The antibody in this study covered a patch of loops, helical turns and a little beta strand on an antibiotic biosynthesis monooxygenase from Pseudomonadota. The surface mixed acidic side chains and arginines with a few hydrophobic ones. All structures and outcomes here were computed, and none was confirmed by experiment.

Target sequence: MPTTPTIARIWRGRTRRDIADAYEPYLRAEGIPPLEKTALGVQLLREDRDTETWFTTISYWADMQAMTAFTKGEPTKVHHLDRDAEFLIELPERIEIHRILVDRRGLR

Starting antibody Fv: VH: DVQLQESGPSLVKPSQTLSLTCSVTGDSKKIFLWSWIRKFPGNRLEYMGYVLFNGKTAYNPSLKSRISITRDTSKNQYYLDLNSVTTEDTATYYCANLKLDYWGQGTLVTVSA VL: DIVLTQSPATLSVTPGNSVSLSCRASQSISNNLHWYQQKSHESPRLLIKYATQSISGIPSRFSGSGSGTDFTLSINSVETEDFGMYFCQQSYSVPDTFGGGTKLEIK

In silico complex, binder last:
Amino acid sequence: MPTTPTIARIWRGRTRRDIADAYEPYLRAEGIPPLEKTALGVQLLREDRDTETWFTTISYWADMQAMTAFTKGEPTKVHHLDRDAEFLIELPERIEIHRILVDRRGLR
Amino acid sequence: DVQLQESGPSLVKPSQTLSLTCSVTGDSKKIFLWSWIRKFPGNRLEYMGYVLFNGKTAYNPSLKSRISITRDTSKNQYYLDLNSVTTEDTATYYCANLKLDYWGQGTLVTVSA
Amino acid sequence: DIVLTQSPATLSVTPGNSVSLSCRASQSISNNLHWYQQKSHESPRLLIKYATQSISGIPSRFSGSGSGTDFTLSINSVETEDFGMYFCQQSYSVPDTFGGGTKLEIK
């Protein structure tokens, strides 16, 4: 039986709209692979608003123990990418950690 | 620390191309998004455009047919070319990072016959 | 283009007094307004980002307020080193634009 995730770890960052297309491939190349090695699943989401673009990375974990092995410290601490200070309007200070109550993705 | 330095001619004739270089020294790893800004006589500032580390550019629409911003990462330099200048292009030209918190010293370029 | 109108054009003040500089945008720009100081023969220096956010190394007597269309830079107890030009700049919409500036001078 595949392991069902119980924890979602959510990172959010935002850029100016005119820089977003340069950040997305950077985030895809540098931010996603470390998560893919250890998480049960990873999603990278993008929302374009009037003047800024929001990026959301969601990683899925079996439990808190599995996730804290990845974080190597405080689970809500953000590990910024090298260029995040140049790209992001502000550096996020905390990660959201949510217990998954319902997960019915891919209804097949 | 990071330092930005503009260089190029101080006098350009009308109809010619104004070409400037921005050199980055010091901790250059911190600057990889570069802008050009100019200040006209009378203290009016105009944002001209930028080039990113991957070569992507964005230009002020008022200049789009005349402006080119390029880079040479091996030299830690980036360049402004402004074609077909007139006396109204007389200004002090600055290079800066994208967020405009690091600026060069500025270089005055006069366009005169 | 978004027009930023700064007022007054010139502000004379005795050192030790406090002042406020105004920047008005031609449309709402949320908090996407930044303040710069430029002294004679120097490059602009960033004082305040995103309307209200402080910058490391900038004296605490500089503060910003406002959102939308009306923004204020406040200088509490002006010092002689503060005289010079002040500009606002918006990053809401391309192209970025600057206000016309306010000259702060000794009374």

Numbering runs sequentially along each chain. Antibody residues are labelled heavy or light, and unlabelled residues belong to the target. Each mutant was built from and compared with the baseline, the best design up to that point.

## Mutant 1

In heavy Phe32Leu + heavy Asn97Leu + heavy Leu98Phe, the original residues had, respectively, rested against Arg83 and Glu86, grazed Glu86, and touched Ile19. Predicted affinity was far lower than the baseline's. The mutant had no reliable binding pose, so the contacts offered no explanation.

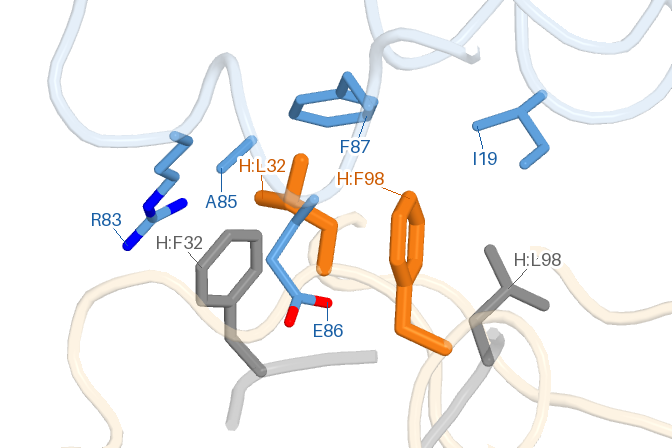
Heavy Phe32Leu and heavy Leu98Phe laid onto the baseline's pose near Ile19, Arg83 and Glu86, with old side chains gray, new ones orange and target residues blue. Throughout, dashed lines are the polar contacts of just the one model drawn; some don't hold up in repeat predictions, and the text doesn't count them.

## Mutant 2

Next came heavy Phe32Leu + light Val94Arg + light Asp96Glu. Besides the ring against Arg83 and Glu86, this replaced a valine touching Asp18 and an aspartate salt-bridged to Arg16. It hurt predicted binding and left the pose uncertain. An added arginine so near Arg16 may have been unwelcome.

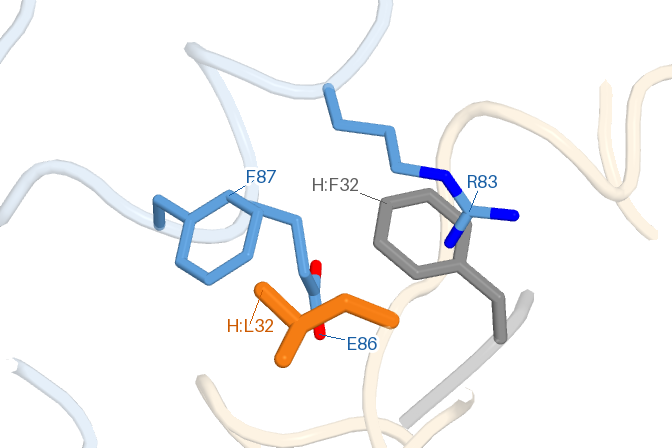
Heavy Phe32Leu with Arg83, Glu86 and Phe87.

## Mutant 3

Heavy Leu33Lys + light Tyr50His + light Ser91Asp altered residues that lay against Glu86, leaned on Ile89 and brushed Arg16, respectively. The bottom line was much poorer predicted binding, with no dependable pose. Placing opposite charges near Glu86 and Arg16 was evidently not enough.

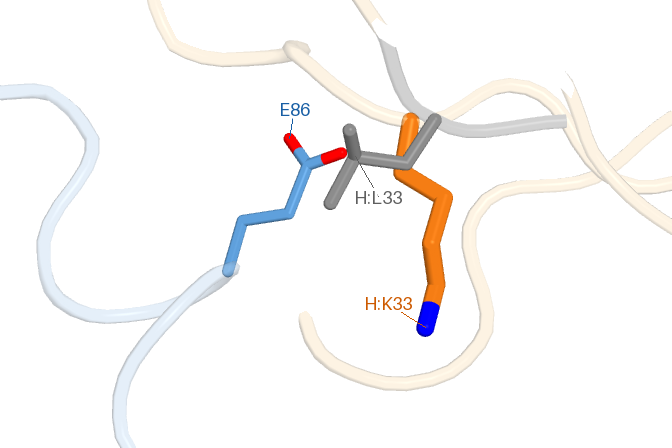
Heavy Leu33Lys beside Glu86.

## Mutant 4

Heavy Phe53Glu + light Ser91Gln replaced a ring nestled against Arg83 and Phe87 and the serine at the edge of Arg16. The pair hardly moved predicted binding, and the baseline stayed. The glutamate formed a salt bridge with Arg83, perhaps offsetting the lost packing, while the glutamine still only skimmed Arg16.

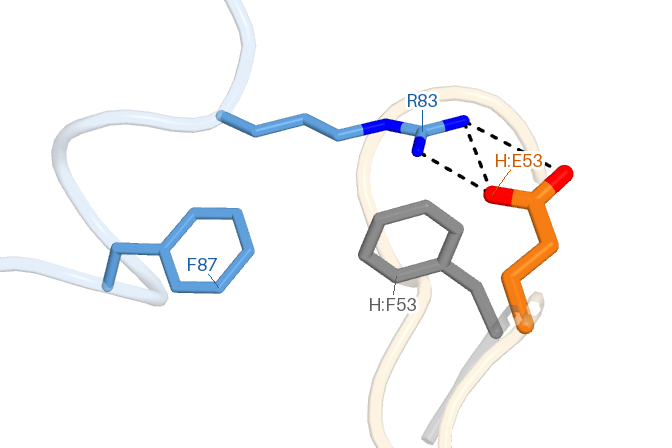
Heavy Phe53Glu with Arg83 and Phe87.

## Mutant 5

Heavy Leu98Phe + light Tyr92Asn changed the residues touching Ile19 and Thr51. Predicted affinity was far higher, and this became the baseline.

Heavy Phe98 reached Arg16 as well as Ile19, and light Asn92 stayed against Thr51. Heavy Phe32 and heavy Leu33 gained backbone hydrogen bonds to Glu86, and the latter also met Phe87. An aromatic ring can lie against both an aliphatic side chain and arginine's flat end, which may have seated the antibody better. Still, heavy Leu98Phe had also been in mutant 1, and neither mutation was tested alone.

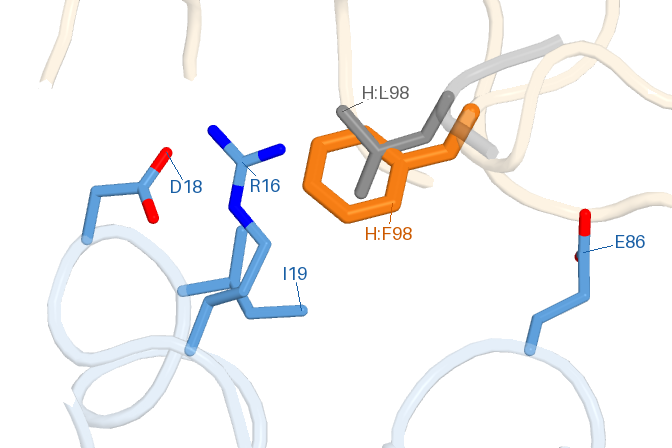
Heavy Leu98Phe among Arg16, Asp18, Ile19 and Glu86.

## Mutant 6

Consider heavy Tyr50Phe + light Asn92Tyr. The heavy tyrosine had hydrogen-bonded to Asp18's side chain and backbone and touched Ile19, while the asparagine sat against Thr51. Predicted binding suffered badly. The Ile19 and Thr51 contacts survived, but both bonds to Asp18 vanished, and heavy Phe32 lost its packing on Glu86. The missing hydroxyl was a likely cause, though the restored light Tyr92 could have contributed.

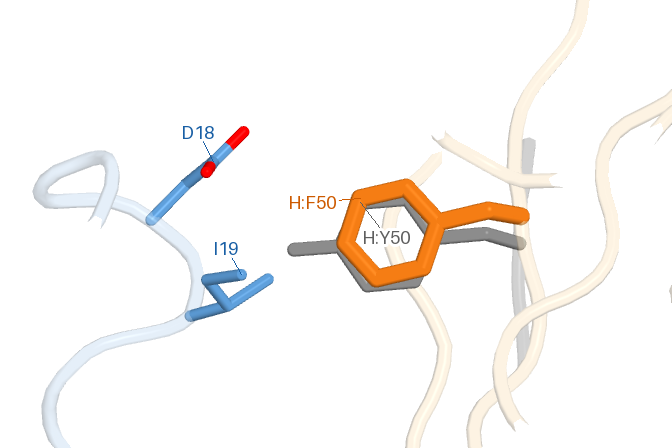
Heavy Tyr50Phe with Asp18 and Ile19.

## Mutant 7

Heavy Phe32Glu + heavy Tyr50Asp put acids in place of the rings that met Arg83 and Glu86, and Asp18 and Ile19. The upshot was far weaker predicted binding and no settled pose. Repulsion from Glu86 and Asp18 plausibly compounded the loss of packing.

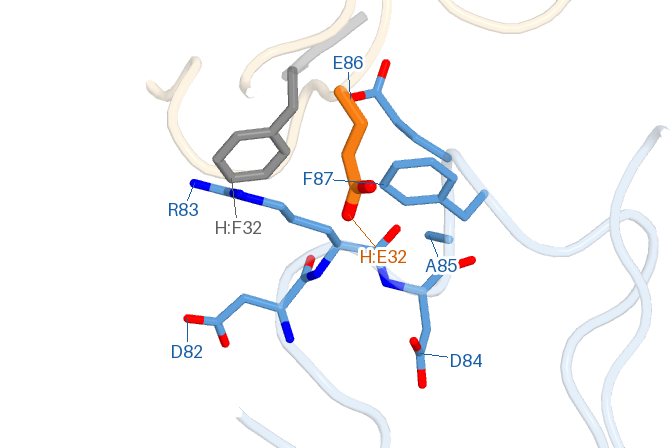
Heavy Phe32Glu laid onto the baseline's pose near Asp82, Arg83, Glu86 and Phe87.

## Mutant 8

Heavy Phe98Gln + light Asn31Thr + light Val94Thr changed the ring spanning Arg16 and Ile19, an asparagine with no lasting target contact, and the valine on Asp18. The combination severely impaired predicted binding and gave no trustworthy pose. Glutamine may have been a poor substitute for the ring's broad nonpolar face.

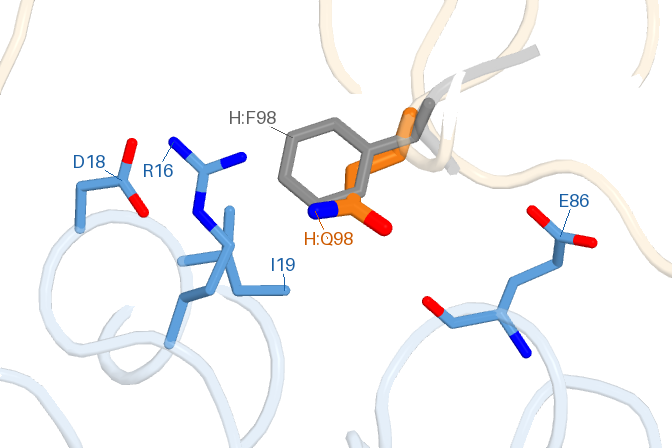
Heavy Phe98Gln among Arg16, Asp18, Ile19 and Glu86.

## Mutant 9

Heavy Phe53Val + light Asn92Tyr replaced the ring on Arg83 and Phe87 and the asparagine on Thr51. Predicted affinity was much lower. Valine scarcely reached Arg83 and, unlike the earlier glutamate, offered no salt bridge in return. Light Tyr92 still touched Thr51, and heavy Phe98 gained a backbone hydrogen bond to Glu86. As in mutant 6, the returning tyrosine may have shared the blame.

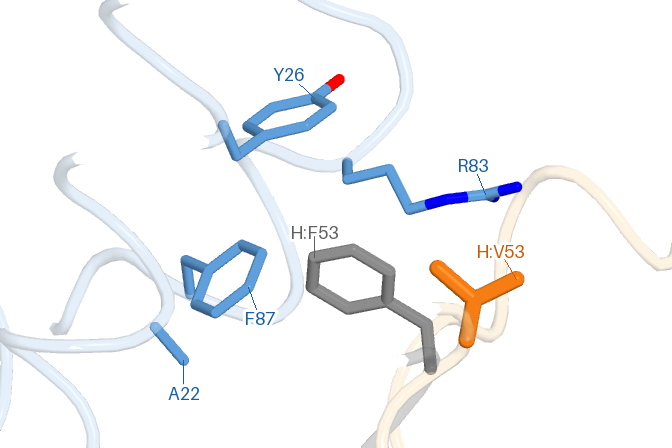
Heavy Phe53Val with Ala22, Tyr26, Arg83 and Phe87.

## Mutant 10

Then came heavy Ile31His + heavy Phe32Asn + heavy Tyr50Lys. The isoleucine had touched Glu86, the phenylalanine Arg83 and Glu86, and the tyrosine Asp18 and Ile19. Predicted binding was greatly weakened, and no clear pose emerged. Lysine might pair with Asp18, but three polar replacements probably surrendered too much packing.

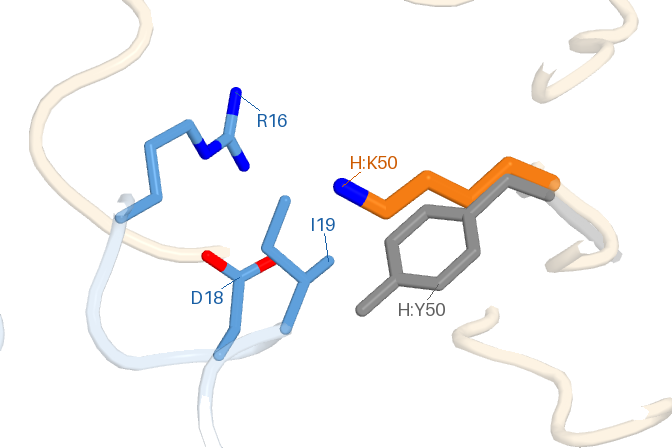
Heavy Tyr50Lys laid onto the baseline's pose near Arg16, Asp18 and Ile19.

## Mutant 11

Heavy Leu33Tyr + heavy Tyr50Met + light Ser91Glu altered the leucine on Glu86 and Phe87, the tyrosine bonded to Asp18, and the serine grazing Arg16. The verdict was far poorer predicted binding, with the pose unresolved. Methionine had no hydroxyl to offer Asp18, one possible cause among three changes.

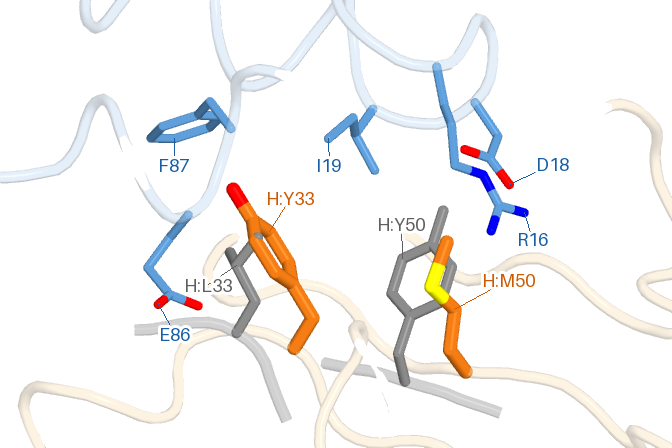
Heavy Leu33Tyr and heavy Tyr50Met with Asp18, Ile19, Glu86 and Phe87.

## Mutant 12

Heavy Tyr50His + heavy Phe53Arg swapped out the rings facing Asp18 and Ile19, and Arg83 and Phe87. The pair sharply reduced predicted binding, leaving no credible pose. Histidine may have been too short to reach Asp18, and the new arginine may have repelled Arg83.

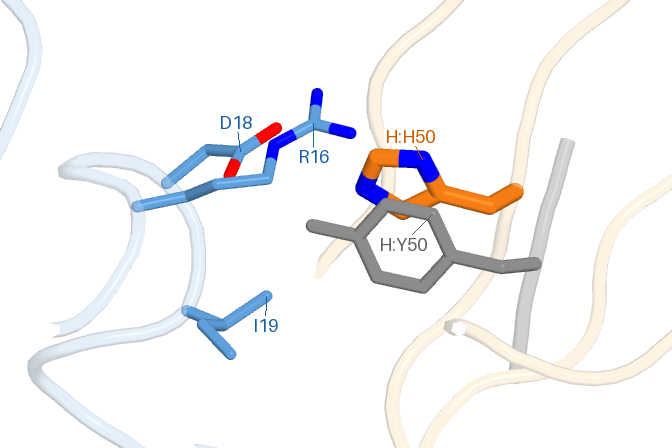
Heavy Tyr50His near Arg16, Asp18 and Ile19.

## Mutant 13

Heavy Ile31Lys + light Tyr50Met + light Val94Tyr changed residues resting on Glu86, Ile89 and Asp18, respectively. Predicted affinity was higher, and all three mutations entered the baseline.

Heavy Lys31 lay against Asp82 and Arg83, light Met50 touched Ile89 and Glu90, and light Tyr94 only brushed Arg16 and Asp18. Heavy Lys30 gained a backbone hydrogen bond to Arg83, heavy Asn97 a hydrogen bond to Glu86, and heavy Phe53 a contact with Tyr26. Heavy Phe32 lost its Arg83 contact and its backbone bond to Glu86. The gain may have come from this overall resettling, helped by a lysine near acidic Asp82.

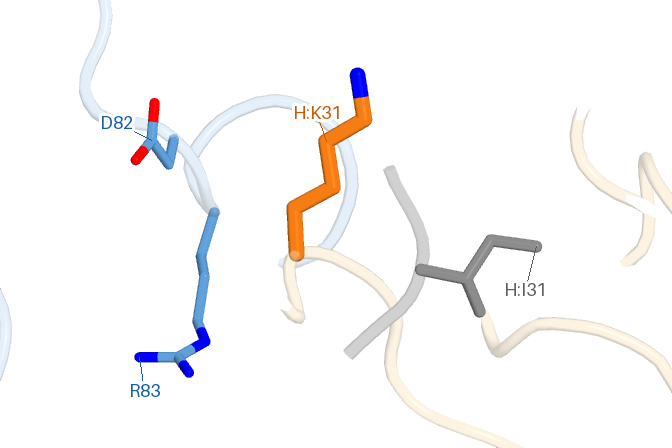
Heavy Ile31Lys with Asp82 and Arg83, the earlier binder laid onto the mutant's pose.

## Mutant 14

Take heavy Phe32Arg + light Ser91Ala, which replaced the ring on Glu86 and the serine skirting Arg16. It hurt predicted binding. Yet the arginine packed against Glu86 and salt-bridged to it, and the alanine made a backbone hydrogen bond to Arg16. These contacts did not explain the decline, although the ring may have helped shape its own loop.

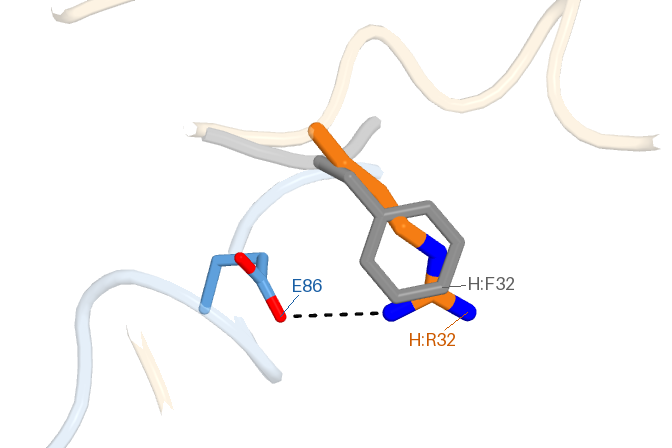
Heavy Phe32Arg beside Glu86.

## Mutant 15

In heavy Phe32Val + heavy Phe98Arg + heavy Lys99Leu, all three original residues had contacted Glu86. Heavy Phe98 had also covered Arg16 and Ile19, and heavy Lys99 had hydrogen-bonded to the backbone of Ala85 and Leu88. The net result was much poorer predicted binding and no convincing pose. Leucine's side chain could not make those bonds, and arginine probably sat badly beside Arg16.

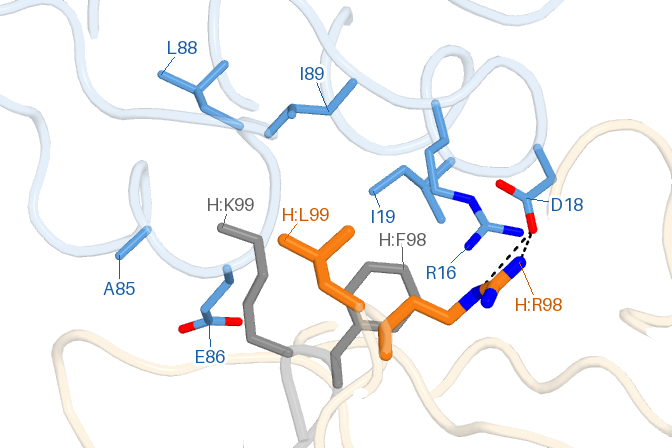
Heavy Phe98Arg and heavy Lys99Leu with Arg16, Ile19, Ala85, Glu86 and Leu88.

## Mutant 16

Heavy Phe98Asn + light Asn92Arg + light Tyr94Thr replaced the ring on Arg16 and Ile19, the asparagine on Thr51, and the tyrosine grazing Arg16 and Asp18. Together they strongly impaired predicted binding.

Light Arg92 hydrogen-bonded to Thr51, and light Thr94 to Arg16 and Asp18. Heavy Asn98, however, kept only a backbone bond to Glu86, and heavy Leu33 lost its own bond to that residue. The new polar contacts apparently could not replace the ring's packing.

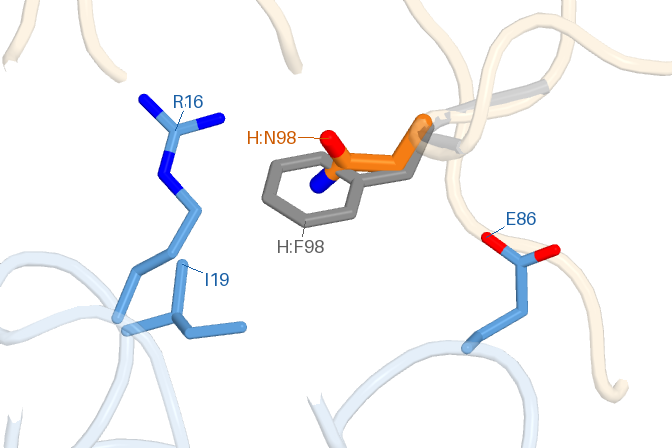
Heavy Phe98Asn with Arg16, Ile19 and Glu86.

## Mutant 17

Heavy Leu33Phe + light Gln53Asp changed the leucine against Glu86 and Phe87 and a glutamine hydrogen-bonded to Glu90. Predicted affinity was higher, and the pair was carried into the baseline.

Heavy Phe33 kept the leucine's contacts, including the backbone bond to Glu86, and added Arg83, which heavy Lys31 released. Light Asp53 traded a hydrogen bond for a like charge near Glu90. The ring's wider packing therefore seemed the likelier benefit, though it was not isolated, and tyrosine here had fared badly alongside other changes.

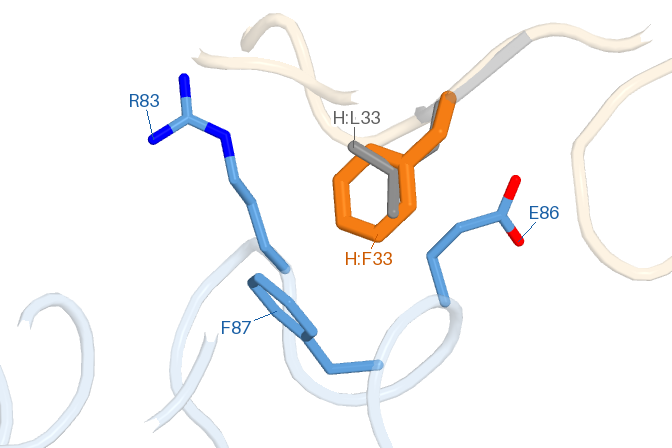
Heavy Leu33Phe with Arg83, Glu86 and Phe87.

## Mutant 18

Now for heavy Asn97Phe + light Ser91Thr + light Tyr94Gly. The asparagine had hydrogen-bonded to Glu86, the serine had skimmed Arg16, and the tyrosine by now rested on Asp18. Predicted binding fell steeply, with no reliable pose. Phenylalanine may have crowded Glu86 while denying it a polar partner, and glycine left no side chain for Asp18.

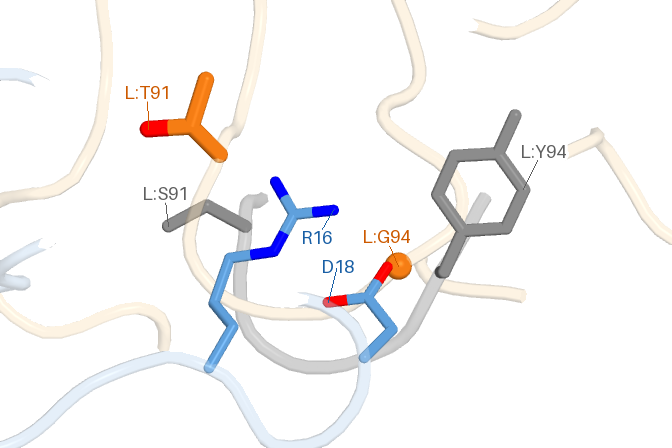
Light Tyr94Gly and light Ser91Thr near Arg16 and Asp18.

## The final design

The best design overall was mutant 17, with a confidently modelled interface and far better predicted binding than the start. It carried heavy Ile31Lys + heavy Leu33Phe + heavy Leu98Phe, together with light Tyr50Met + light Gln53Asp + light Tyr92Asn + light Val94Tyr.

Final sequence: VH: DVQLQESGPSLVKPSQTLSLTCSVTGDSKKKFFWSWIRKFPGNRLEYMGYVLFNGKTAYNPSLKSRISITRDTSKNQYYLDLNSVTTEDTATYYCANFKLDYWGQGTLVTVSA VL: DIVLTQSPATLSVTPGNSVSLSCRASQSISNNLHWYQQKSHESPRLLIKMATDSISGIPSRFSGSGSGTDFTLSINSVETEDFGMYFCQQSNSYPDTFGGGTKLEIK

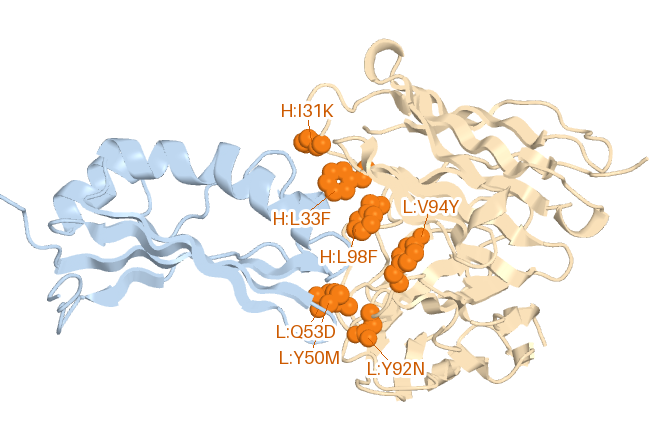
The whole final complex, with the target pale blue, the antibody pale orange and side chains that differ from the start as orange spheres.

## What this target wants

Because mutations always came in groups, preferences at single positions remain inferences. The predictions favored aromatic packing on this charged surface: heavy Phe98 across Arg16 and Ile19, heavy Phe32 on Glu86, heavy Phe33 on Arg83, Glu86 and Phe87, and heavy Phe53 on Tyr26, Arg83 and Phe87. At heavy 53, a glutamate paired with Arg83 also appeared tolerable.

They also favored keeping a few well-placed polar groups: heavy Tyr50's hydroxyl for Asp18, heavy Asn97 for Glu86, heavy Lys99 for the backbone of Ala85 and Leu88, and light Asp96 for Arg16. Around the edges, the best design used heavy Lys31 by Asp82, light Met50 on Ile89, a small polar light Asn92 on Thr51 and light Tyr94 on Asp18.

The predictions argued against giving up heavy Phe32, heavy Tyr50 or heavy Phe98, since every mutant that did so fared worse, even when it gained a salt bridge or hydrogen bonds. Like charges facing Asp18, Arg16 or Arg83 also looked risky, although those near Glu90 (light Asp53) and Glu86 (heavy Asp101) were tolerated in the final model.